Target, a cytosolic protein from Klebsiella: MGPVGITRKWDSFRLSDGRKNIVKIEFNDQGSVSVITVTSTVFEFRRHNRAIDVALFLTPEITSQSSGFFIMKTILSGKTHHALRAYKHLIREAKQ

Starting antibody Fv, numbered sequentially along each chain: VH: QVQLQESGPGLVKPSETLSLTCAVSGYSISSGPAWGWIRQPPGKGLEWIGSINYSGKTDYNPSLKSRVTISVDTSKNQFSLKLSSVTAADTAVYYCAGLEDDEYGAFNWGQGTLVTVSS VL: QSVLTQPPSVSAAPGQKVTISCSGSSSNIGGNGVSWYQQLPGTAPKKLIYDNDERASGIPDRFSGSKSGTSATLGITGLQTGDEADYYCGTFDDSYGYVFGGGTKLEIK

All structures and binding changes here are computed predictions, not measurements.

## Trial 1: VL N32L

With VL N32L, predicted binding improves greatly over the starting design, our first reference. The asparagine has no stable contact, whereas leucine rests against target T41, and VL E54 gains a salt bridge to target R19. A nonpolar side chain probably extends the buried surface here. This design becomes the reference.

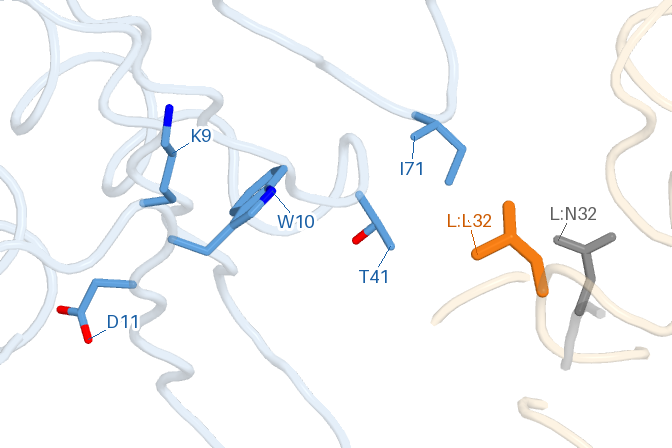
VL N32L near target T41 and I71, with the old side chain gray, the new one orange and target residues blue. Throughout, dashed lines are the polar contacts of just the one model drawn; a bond that most other predictions lack is treated as absent in the text.

## Trial 2: VH I52F and VL F92G

Against the reference, VH I52F/VL F92G is predicted to give a poorer binder. VH 52 only grazes target F69 either way. Glycine at VL 92 gives up the contact with target F70, and the VL E54 salt bridge disappears. Removing the ring is the likelier cause, though the substitutions are not separated.

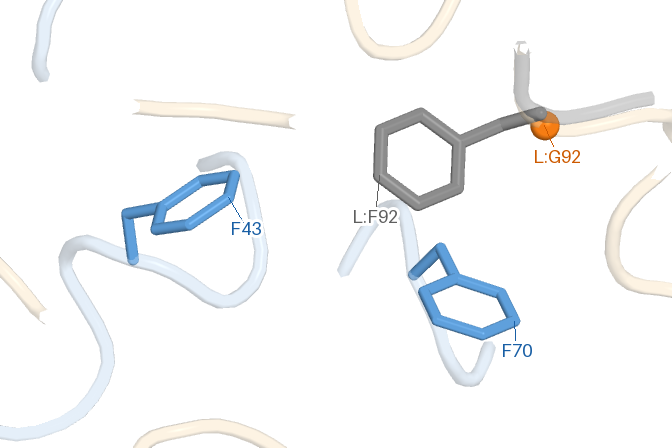
VL F92G beside target F43 and F70.

## Trial 3: VH A34V

The model estimates that VH A34V leaves binding about the same. Alanine meets target F69, and valine also reaches V42 and F70. Those extra contacts bring no clear benefit, so alanine stays.

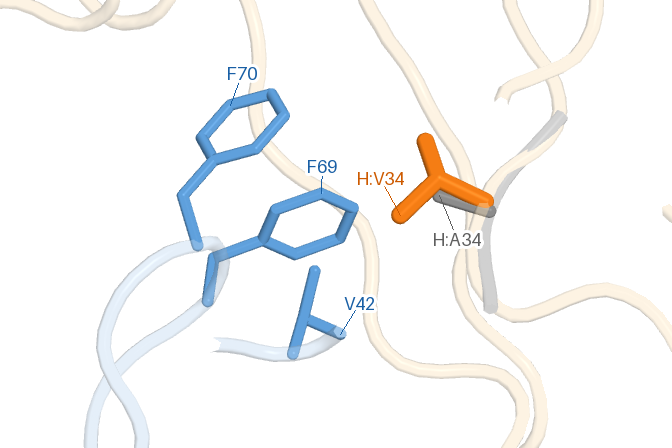
VH A34V beside target V42, F69 and F70.

## Trial 4: VH D59G

With VH D59G, predicted binding deteriorates. Aspartate lies against target F69, which glycine hardly reaches. VH Y104 picks up target R19, but VH A34 leaves F69, VH K57 loses its hydrogen bond to the target G68 backbone, and the VL E54 salt bridge goes. A side chain here seems to support the surrounding contacts.

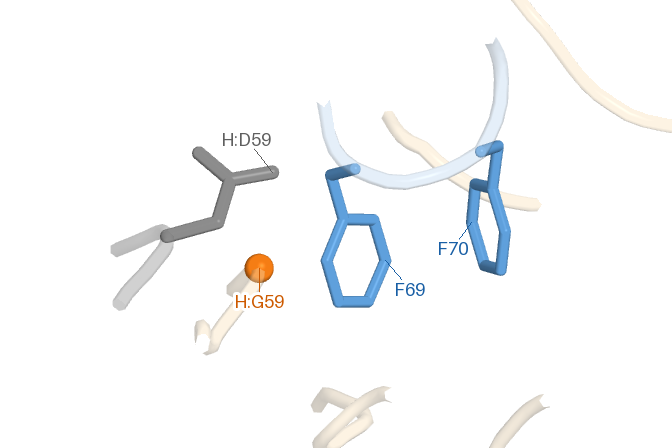
VH D59G beside target F69 and F70.

## Trial 5: VH S30E/Y54R

VH S30E/Y54R is expected to make a weaker binder than the reference. Position 30 remains peripheral. The tyrosine covers target V42, F45 and M72 and hydrogen-bonds to N49; arginine keeps only F45 of these and brings its positive charge against target R46. VH S31 and D101 lose their polar links to R46, so repulsion plausibly adds to the lost packing.

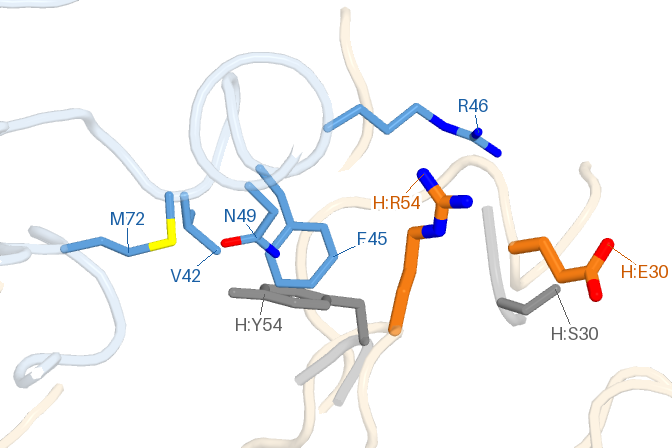
VH S30E/Y54R near target V42, F45, R46, N49 and M72.

## Trial 6: VH Y104I

By the model's estimate, VH Y104I makes little difference to binding. Isoleucine keeps the tyrosine's contact with target F43 but not its hydrogen bond to target E44, suggesting that this bond is dispensable. The reference keeps tyrosine.

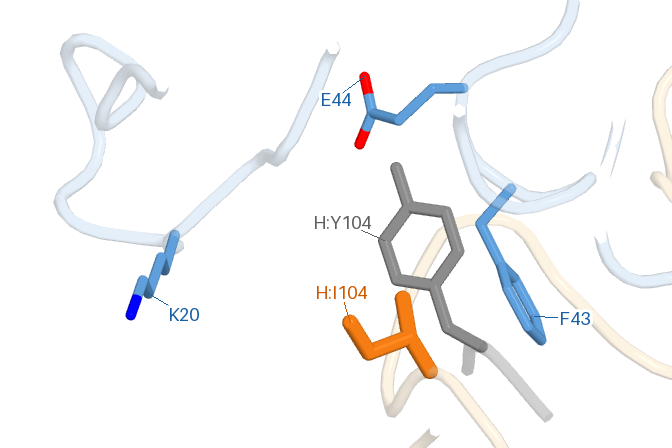
VH Y104I near target K20, F43 and E44.

## Trial 7: VH T58F

For VH T58F, predicted binding falls below the reference. Both side chains merely brush target F69. VH N53 gains a hydrogen bond to the F69 backbone, but VH A34 loses F69 and VH K57 its bond to target G68. The ring may disturb the loop without adding useful packing.

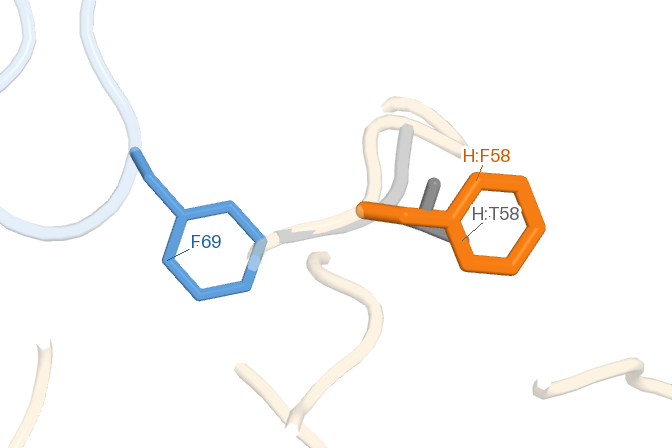
VH T58F near target F69.

## Trial 8: VH S30T/D59E

VH S30T/D59E is predicted to bind about as well as the reference. Position 30 loses only a marginal contact with target F45, and glutamate sits against target F69 as aspartate does. These conservative substitutions appear tolerated, but neither is kept.

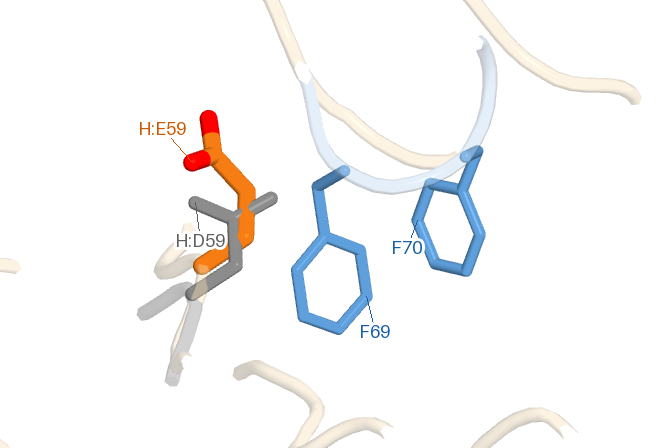
VH D59E beside target F69 and F70.

## Trial 9: VL G33P/F92I

The model estimates that VL G33P/F92I strengthens binding. Proline just reaches target F43, where glycine has no stable contact. At VL 92, phenylalanine engages only target F70, while isoleucine fits against F43, F70 and I71. Closer hydrophobic packing and a stiffer CDR-L1 could both contribute. Both substitutions enter the reference.

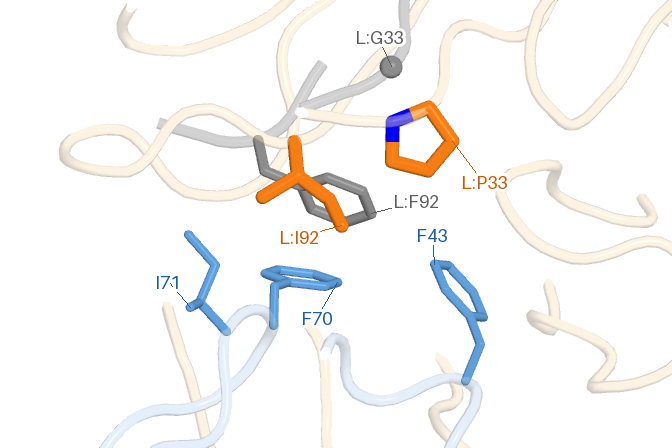
VL G33P/F92I beside target F43, F70 and I71.

## Trial 10: VL I92L

With VL I92L, predicted binding weakens. Leucine keeps target F70 but exchanges F43 and I71 for T41. VL Y98 also loses F70, despite new contacts from VH S51 and K57. Since the two side chains are isomers, this position apparently selects for shape as well as hydrophobicity.

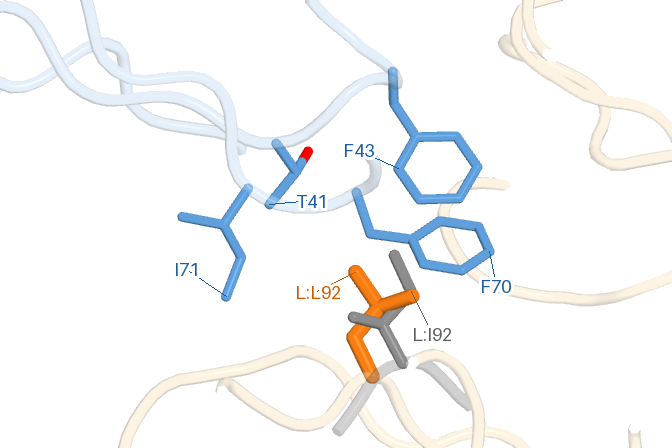
VL I92L among target T41, F43, F70 and I71.

## Trial 11: VH D59W/E100L

Against the reference, VH D59W/E100L is expected to give a poorer binder. Position 100 stays at the fringe of target F43. Tryptophan adds target F70 to the F69 contact, but VH A34 loses F69, VH K57 its bond to target G68, and VL I92 its hold on target I71. The large ring may displace its neighbors, though it is not tested alone.

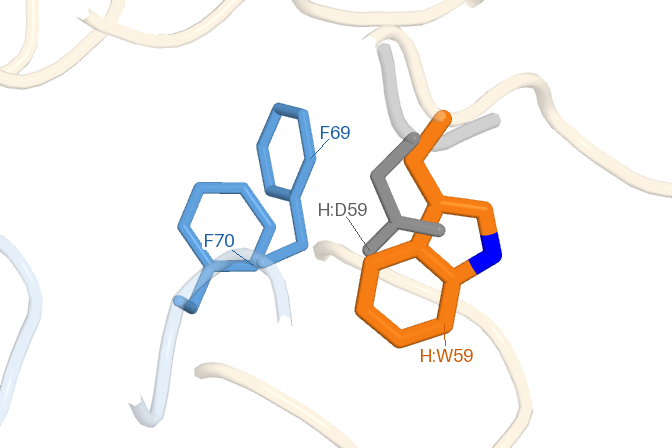
VH D59W beside target F69 and F70.

## Trial 12: VH G32A and VL I92T

The model estimates that VH G32A/VL I92T diminishes binding. VH 32 skims target F45 before and after. Threonine at VL 92 retains target F70 but loses F43 and I71. It shares isoleucine's beta branch, yet is probably too short and polar for this patch.

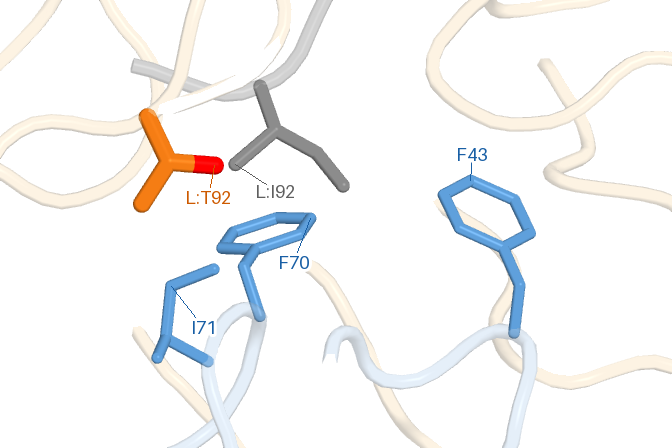
VL I92T beside target F43, F70 and I71.

## Trial 13: VH G32L/N53L

With VH G32L/N53L, predicted binding improves. Position 32 still only grazes target F45. Asparagine 53 contacts target F69 alone, whereas leucine spans V42, F69 and F70. VH S51 and K57 gain contacts with these rings as VH A34 and VL Y98 lose theirs. Replacing an amide with leucine in a hydrophobic site is the likeliest explanation, although the pair is not separated. Both join the reference.

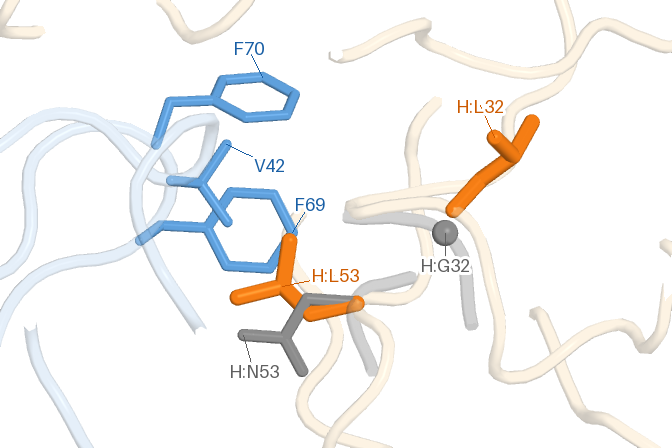
VH G32L/N53L with target V42, F69 and F70.

## Trial 14: VH L32I/P33L

VH L32I/P33L is predicted to leave a much poorer binder. Isoleucine 32 has no stable contact, and leucine 33 meets the same target V42, F43 and F45 as proline. However, VH S31 loses its backbone hydrogen bond to target R46, and VH S51 and L53 lose target F70. Proline may hold CDR-H1 in a shape that supports these contacts.

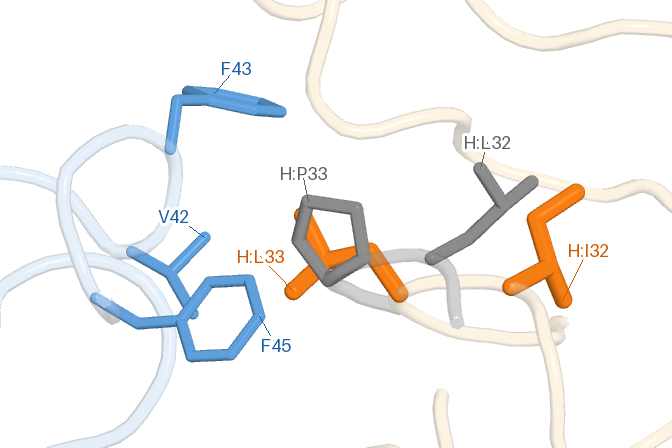
VH L32I/P33L beside target V42, F43 and F45.

## Trial 15: VH K57G and VL E54D

By the model's estimate, VH K57G/VL E54D sharply reduces binding. Glycine gives up lysine's hydrogen bond to the target G68 backbone and most of its contact with F69. Aspartate keeps the charge at VL 54 but seems too short to reach target R19. With both links broken together, their shares of the loss are unknown.

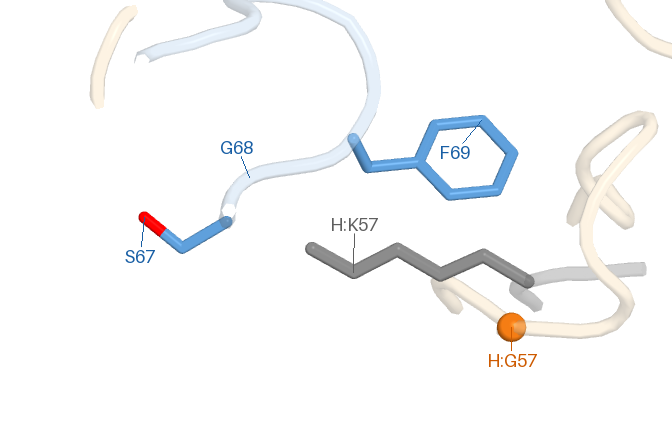
VH K57G near target S67, G68 and F69.

## Trial 16: VH L53I/G105E

For VH L53I/G105E, predicted binding drops steeply. Isoleucine 53 retains target F69 but loses V42 and F70, perhaps because it branches too near the backbone. Glutamate 105 loses glycine's slight contact with target F43 and introduces a charge near a hydrophobic surface. Either could be costly.

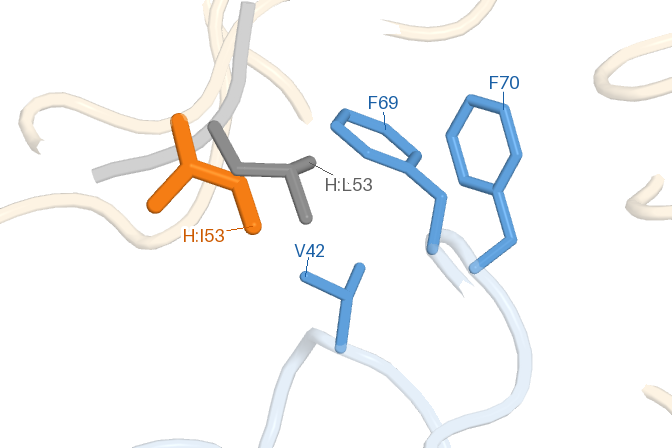
VH L53I beside target V42, F69 and F70.

## Trial 17: VH G105Y and VL G97A

VH G105Y/VL G97A is expected to bind less well than the reference. Tyrosine goes well beyond glycine, contacting target T41, F43 and F70 and hydrogen-bonding to the F70 backbone. Alanine loses a faint F70 contact. Meanwhile VH W48 loses F70 and VL I92 loses F43, so the new ring may compete with existing packing.

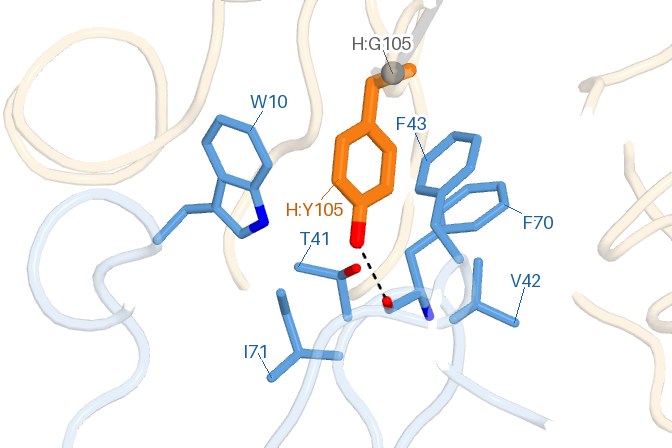
VH G105Y near target T41, F43 and F70, with the old binder laid onto the new pose.

## Trial 18: VH L53W and VL E54Q

The model estimates that VH L53W/VL E54Q greatly weakens binding. Tryptophan keeps target V42 and F69 but trades F70 for M72, and neighboring VH Y54 loses its hydrogen bond to target N49. Neutral glutamine cannot maintain the salt bridge to target R19. Excess bulk and lost charge may both contribute.

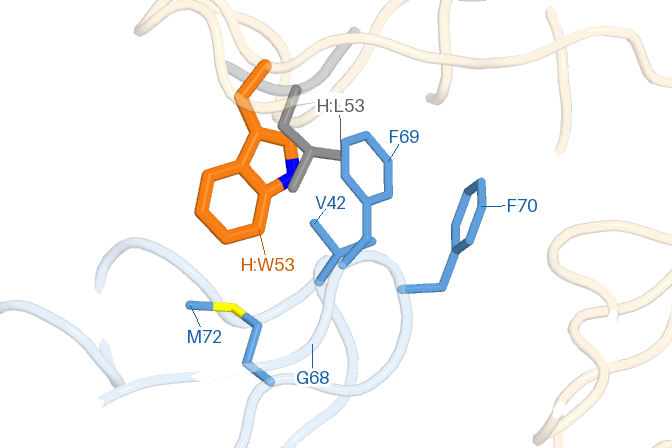
VH L53W among target V42, F69, F70 and M72.

## What this target wants

The best design is that of trial 13, carrying VH G32L/N53L and VL N32L/G33P/F92I, and it is predicted to bind far better than the start.

Final sequence: VH: QVQLQESGPGLVKPSETLSLTCAVSGYSISSLPAWGWIRQPPGKGLEWIGSILYSGKTDYNPSLKSRVTISVDTSKNQFSLKLSSVTAADTAVYYCAGLEDDEYGAFNWGQGTLVTVSS VL: QSVLTQPPSVSAAPGQKVTISCSGSSSNIGGLPVSWYQQLPGTAPKKLIYDNDERASGIPDRFSGSKSGTSATLGITGLQTGDEADYYCGTIDDSYGYVFGGGTKLEIK

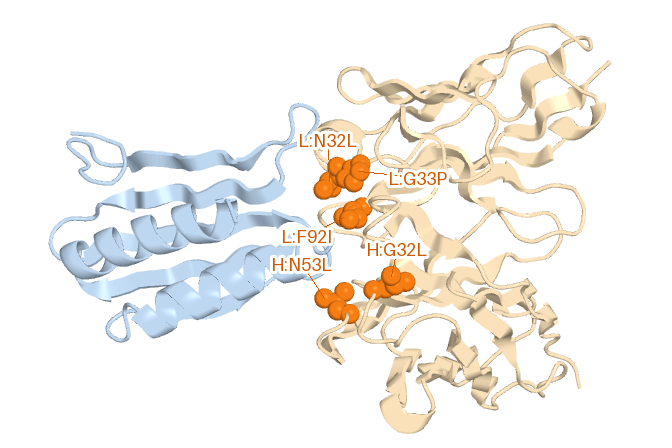
The final complex, with the target pale blue, the binder pale orange and side chains that differ from the start as orange spheres.

The predictions favor closely fitting nonpolar side chains over the target's hydrophobic patch of V42, F43, F45, F69, F70 and I71. Isoleucine suits VL 92, and leucine suits VL 32, which in the final model rests on target I71. The evidence for leucine at VH 53, proline at VH 33 and tyrosine at VH 54 comes from paired substitutions and is less direct. VH W48, S51 and L99 complete the packing around target F70.

Around that core, the predictions favor keeping VH K57 bonded to the target G68 backbone, the VH S31 backbone bonded to target R46, and aspartate or glutamate at VH 59. Acidic VL D51, D53 and E54 pair with target R19, and VL D51 also with K20.

They argue against trimming contact residues to glycine, placing positive charge near target R46, adding large rings at VH 53, 58, 59 or 105, and treating leucine and isoleucine as interchangeable. New contacts appear most useful when the surrounding interface can accommodate them.